# Tuning a nanobody against a Ruminococcus barstar-domain protein

The target was a Ruminococcus protein containing a barstar domain, named after the inhibitor of the ribonuclease barnase.

Target sequence, possibly one domain of the protein: MSVTLGIYKGKDYNSGEFVNDVPVSFQRVWNKVWNQALKECKIQIFVDCHYFSIKQIPKVLEELDRIYEWVQINGSEDTEYVLWRIHEQLKPFLIQFYKEHKYEDYWFDLG

Starting nanobody, 113 residues: DVQLVESGGGLVQPGGSLRLSCAASESIASIYVIAWYRQGPGEQRELVAVIFSSGRAFYADSVKGRFTISRDNAKNMVYLLMSNLRPEDTAVYYCNRNDNDPWGQGTQVTVSS

The site was mostly helical, combining the target's aromatic Y81 and W84 with acidic D78, E80 and E88, basic R28 and R85, and polar Q89. A neighbouring strand contributed F26. Residues are numbered sequentially along each chain, not by an antibody scheme.

All structures and binding effects here, however plausible, were computed rather than measured. Each candidate was made from the best design so far, called the parent, and compared with it.

## 1. N98→Y/N100→P

N98→Y/N100→P, in the binder's CDR3, weakened predicted binding. The two asparagines had hydrogen-bonded to the target backbone at E88 and Q89, and the variant had no reliable pose. Tyrosine adds bulk and proline restricts the loop, but their effects could not be separated.

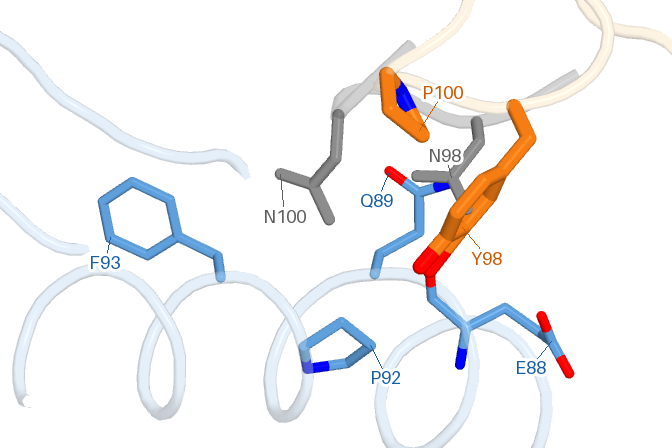
N98→Y/N100→P near target E88, Q89, P92 and F93, with old side chains gray, new ones orange and target residues blue. Throughout, dashed lines are the polar contacts of just the one model drawn; the text follows the consensus of the predictions, so the two can differ.

## 2. N100→K

Introducing N100→K left predicted affinity about the same. The hydrogen bond to the backbone of target Q89 gave way to a glancing contact with E88. Elsewhere, binder Q44 gained a hydrogen bond to target N20 while binder Y32 lost one to E80, so gains and losses may have balanced. The starting design remained the parent.

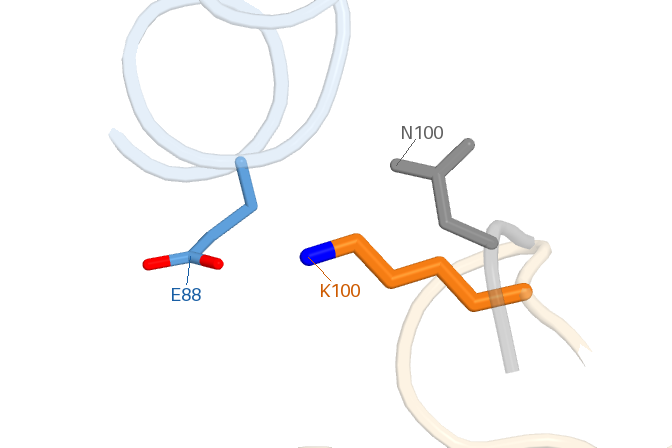
N100→K near target E88, with the old binder laid onto the new pose.

## 3. N98→S/N100→K

The N98→S/N100→K variant was predicted to perform on par with the parent. Serine gave up the hydrogen bond to the backbone of target E88 and only grazed Q89, while lysine again brushed E88. Since lysine alone had also been neutral, a small polar residue seemed acceptable at 98.

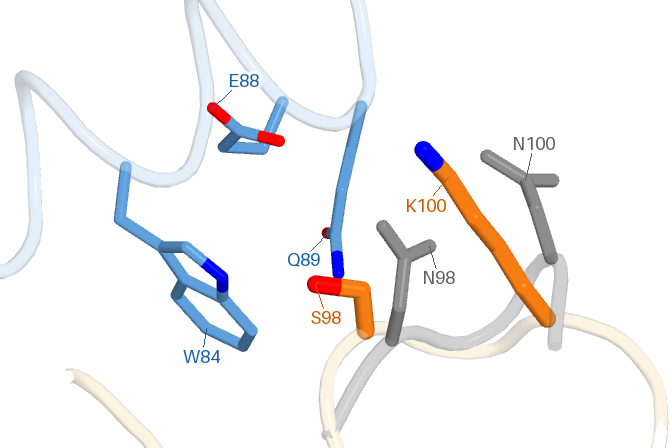
N98→S/N100→K near target W84, E88 and Q89, with the old binder laid onto the new pose.

## 4. F52→G

F52→G, in CDR2, seemed to hurt modelled binding badly. The phenyl ring had rested against target E80, Y81 and W84, and without it no convincing pose emerged. Glycine has no side chain, so it probably left that largely aromatic patch unfilled.

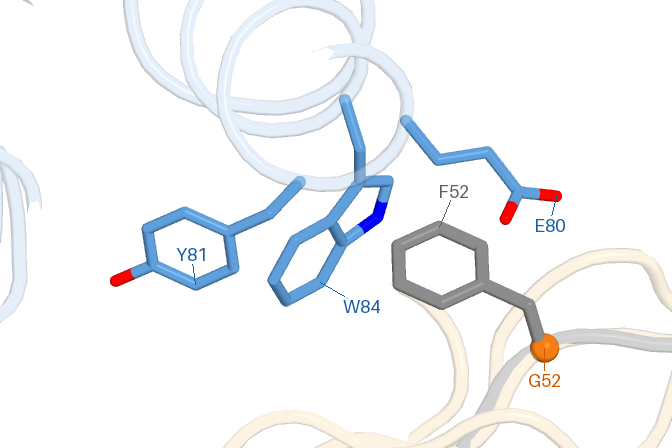
F52→G near target E80, Y81 and W84, with the variant laid onto the earlier design's pose.

## 5. N98→Q

Relative to the parent, N98→Q made the nanobody a far poorer predicted binder. Asparagine had reached the backbone of target E88 and leaned on Q89, whereas the variant could not be placed with confidence. Glutamine carries the same amide one carbon farther out, which suggested little tolerance for extra length.

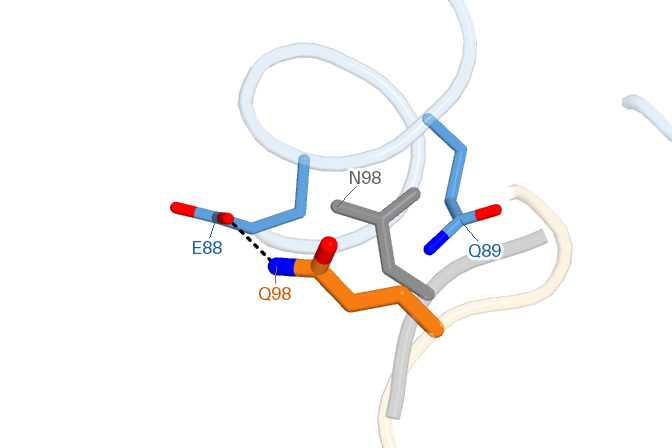
N98→Q near target E88 and Q89.

## 6. R56→Y/F58→A

With R56→Y/F58→A applied in CDR2, predicted binding was maintained. Arginine had only skimmed target E77 and E80, while tyrosine hydrogen-bonded to D78 and lay against D78, E80 and Y81. Alanine still touched target F26 and Y81, as phenylalanine had. New contacts at 56 may have offset the smaller side chain at 58, and the parent stayed unchanged.

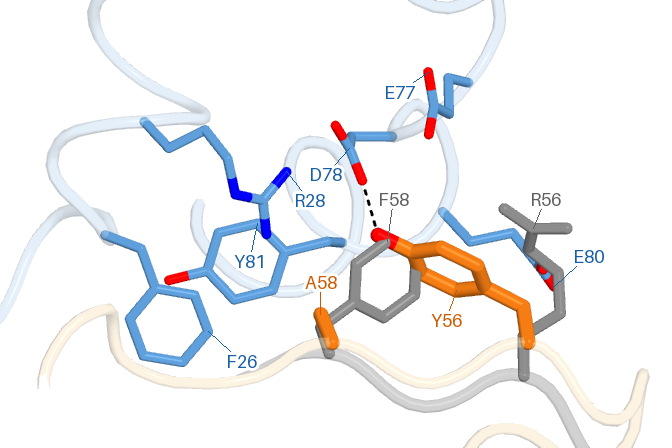
R56→Y/F58→A near target F26, R28, E77, D78, E80 and Y81.

## 7. F52→Y

The CDR2 mutation F52→Y sharply weakened predicted binding. Adding just a hydroxyl to the ring that met target E80, Y81 and W84 left no trustworthy pose. The patch may have had neither room nor a partner for that polar group.

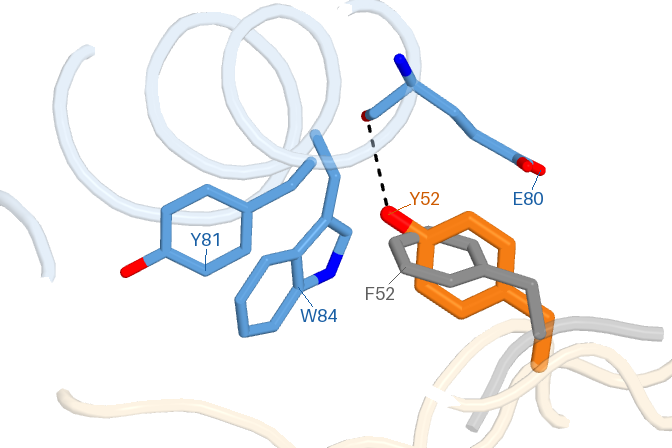
F52→Y near target E80, Y81 and W84.

## 8. R56→N/F58→N

Introducing R56→N/F58→N raised predicted affinity. In place of arginine's faint contacts, binder N56 hydrogen-bonded to target E80 and the backbone of E77. Binder N58 kept phenylalanine's contacts with F26 and Y81 and added hydrogen bonds to R28 and D78.

An amide can both donate and accept hydrogen bonds, which plausibly suited this mix of acidic and basic neighbours. The gain came despite lost bonds from binder Y32 to target E80 and from binder N98 to the E88 backbone. Neither mutation was tested alone, and the pair went forward together as the new parent.

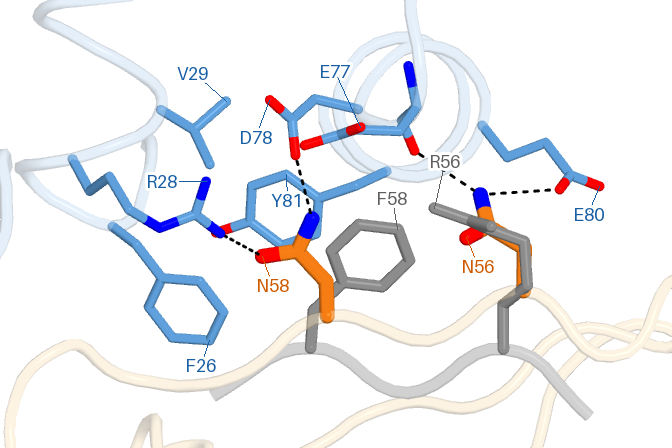
R56→N/F58→N near target F26, R28, V29, E77, D78, E80 and Y81.

## 9. F52→E/S54→E

The F52→E/S54→E variant was predicted to perform far worse than the parent. It removed both the ring lying against target E80, Y81 and W84 and the serine that hydrogen-bonded to E80, and no dependable pose remained. Negative charges beside E80 were probably unwelcome, though losing the ring could have been enough.

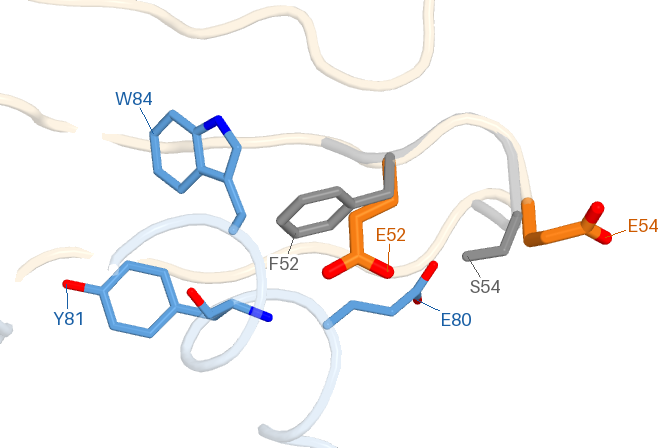
F52→E/S54→E near target E80, Y81 and W84, with the variant laid onto the earlier design's pose.

## 10. N100→K

N100→K, now alongside N56 and N58, seemed to help modelled binding. Neither asparagine nor lysine held a stable contact with the target here, but binder N98 gained a hydrogen bond to target W84. The benefit may have been indirect, through the shape of CDR3. A mutation that had been neutral in the starting design thus joined the parent.

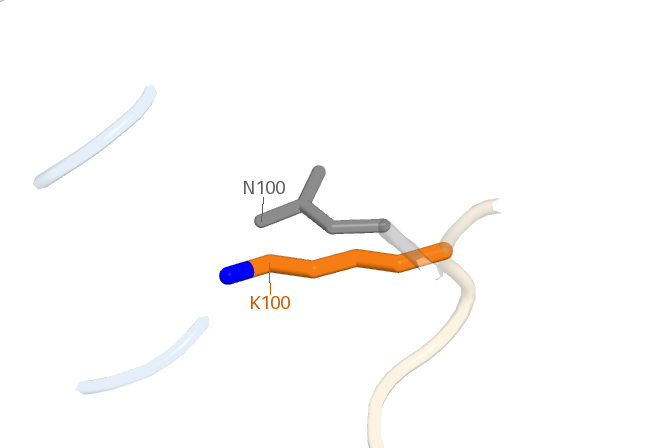
N100→K, with no target residue close enough to be drawn.

## 11. V33→A

Relative to the parent, V33→A in CDR1 made the nanobody a better predicted binder. Alanine touched target W84 just as valine had, and binder Y32 now settled against that tryptophan too. Trimming the branched side chain perhaps let the loop sit more snugly on the large indole ring. Although binder D61 lost its hydrogen bond to the backbone of target R28, this candidate became the parent.

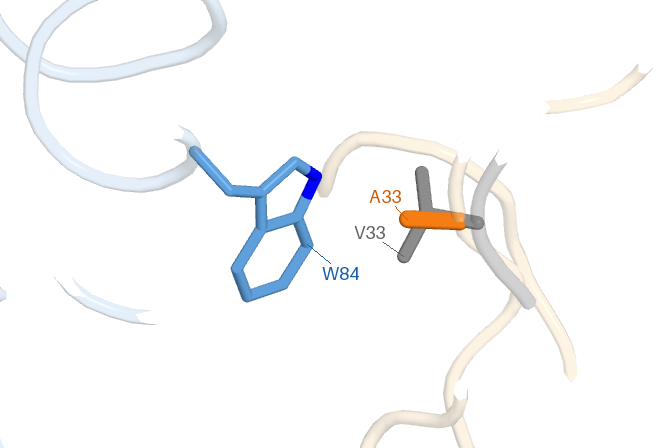
V33→A near target W84.

## 12. Y59→L

With Y59→L applied in CDR2, predicted binding held about level. Both residues hydrogen-bonded to target R28 through their own backbone, which likely explained why the side chain mattered little. Binder N58 lost contact with target F26 at no evident cost, and the parent kept its tyrosine.

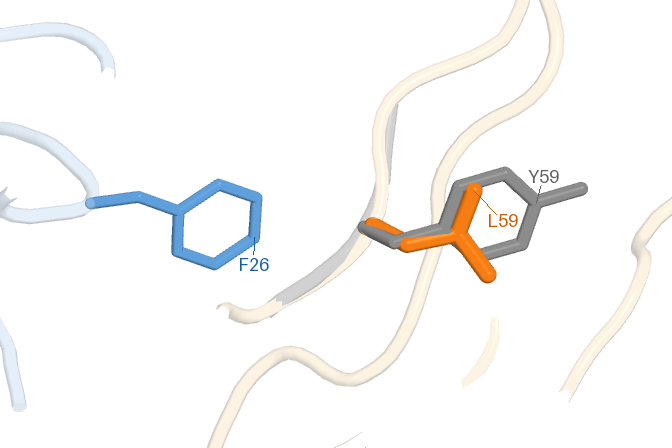
Y59→L near target F26.

## 13. N98→L/D99→E

N98→L/D99→E, in CDR3, weakened predicted binding. Leucine could not make asparagine's hydrogen bond to target W84 and only brushed E88. Glutamate formed a salt bridge with target R85, where aspartate had merely grazed P23, while binder V50 lost contact with Y81. The salt bridge apparently did not cover the losses, though neither mutation could be blamed alone.

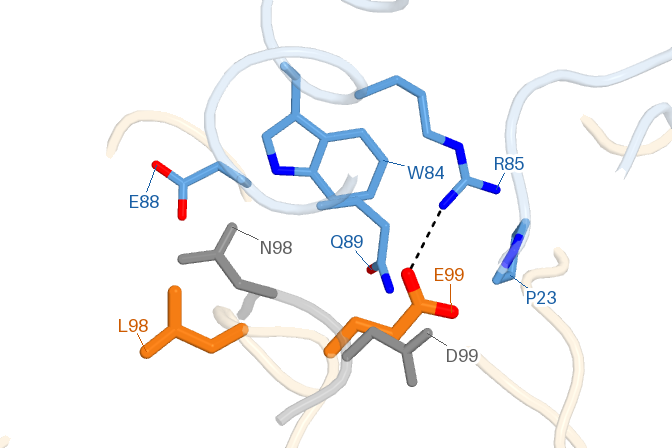
N98→L/D99→E near target P23, W84, R85, E88 and Q89.

## 14. F52→W

Introducing F52→W greatly lowered predicted affinity. Tryptophan still met target E80, Y81 and W84, but binder Y32 lost W84, and binder V50 lost both Y81 and W84. The larger ring seemed to hold its neighbours away from the target, and a restored bond from binder D61 to the R28 backbone did not compensate.

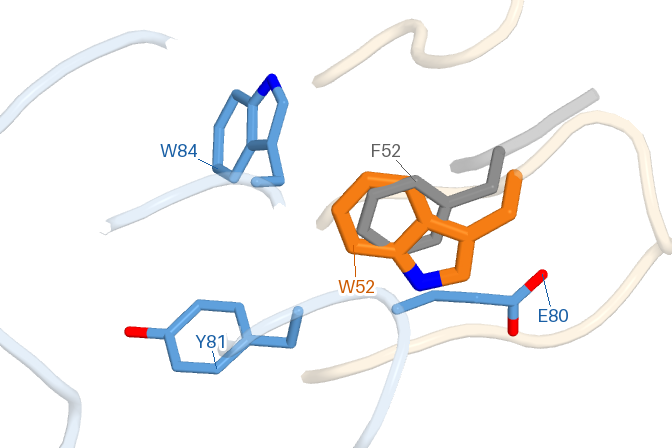
F52→W near target E80, Y81 and W84.

## 15. G55→L

The G55→L variant was predicted to perform about as well as the parent. Neither residue made lasting contact with the target, so this CDR2 position probably had room to spare. Binder D61 regained its hydrogen bond to the backbone of target R28, but the mutation was not carried forward.

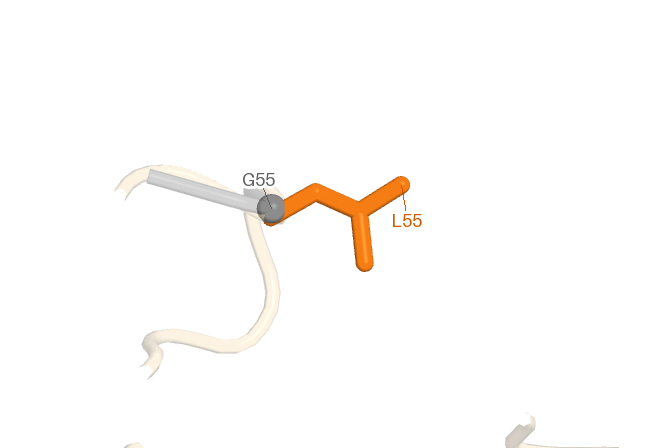
G55→L, with no target residue close enough to be drawn.

## 16. F52→Q

F52→Q seemed to do severe harm to modelled binding. The ring's contacts with target E80, Y81 and W84 gave way to an uncertain pose. A flexible, polar side chain was presumably a poor substitute for a flat, nonpolar one.

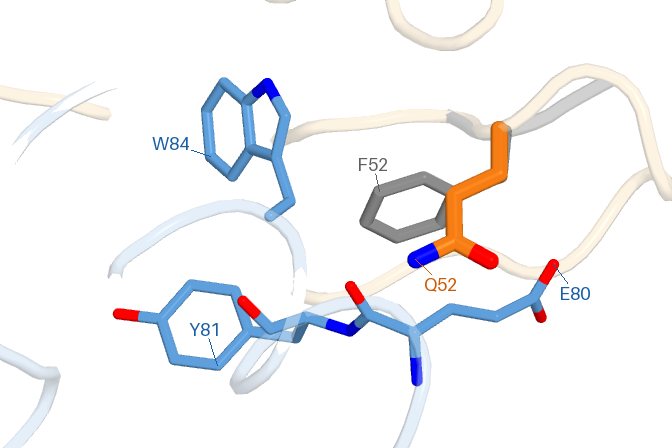
F52→Q near target E80, Y81 and W84, with the variant laid onto the earlier design's pose.

## What this target wants from a binder

The best design was candidate 11, carrying V33→A/R56→N/F58→N/N100→K. It was predicted to bind far better than the start, with a confidently modelled interface.

Final sequence: DVQLVESGGGLVQPGGSLRLSCAASESIASIYAIAWYRQGPGEQRELVAVIFSSGNANYADSVKGRFTISRDNAKNMVYLLMSNLRPEDTAVYYCNRNDKDPWGQGTQVTVSS

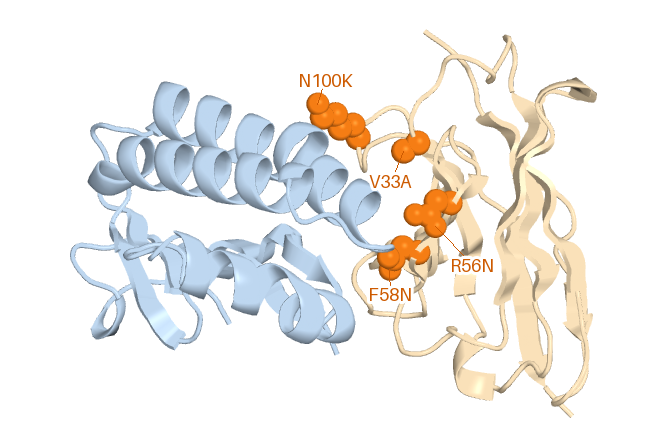
The final complex, with the target pale blue, the binder pale orange and side chains that differ from the start as orange spheres.

The predictions favored a closely fitted nonpolar core over the target's F26, Y81 and W84, supplied by binder Y32, A33, L47, V50, F52 and A60. Position 52 was the most demanding: every replacement for phenylalanine, whether smaller, larger or more polar, fared far worse. At 33, alanine was preferred to valine.

Around that core, they favored short, neutral hydrogen-bonding side chains. Binder S54 and N56 engaged target E80, and N58 linked R28 and D78. Target R28 also met the backbone of binder Y59 and formed a salt bridge with binder D61.

In CDR3, the predictions favored a small polar residue at 98, where asparagine ended up bonded to target W84. Lysine at 100 helped only once N56 and N58 were present, while positions 55 and 59 each tolerated leucine. The changes to avoid were replacing F52, putting longer or nonpolar side chains at 98, and probably adding negative charge beside target E80.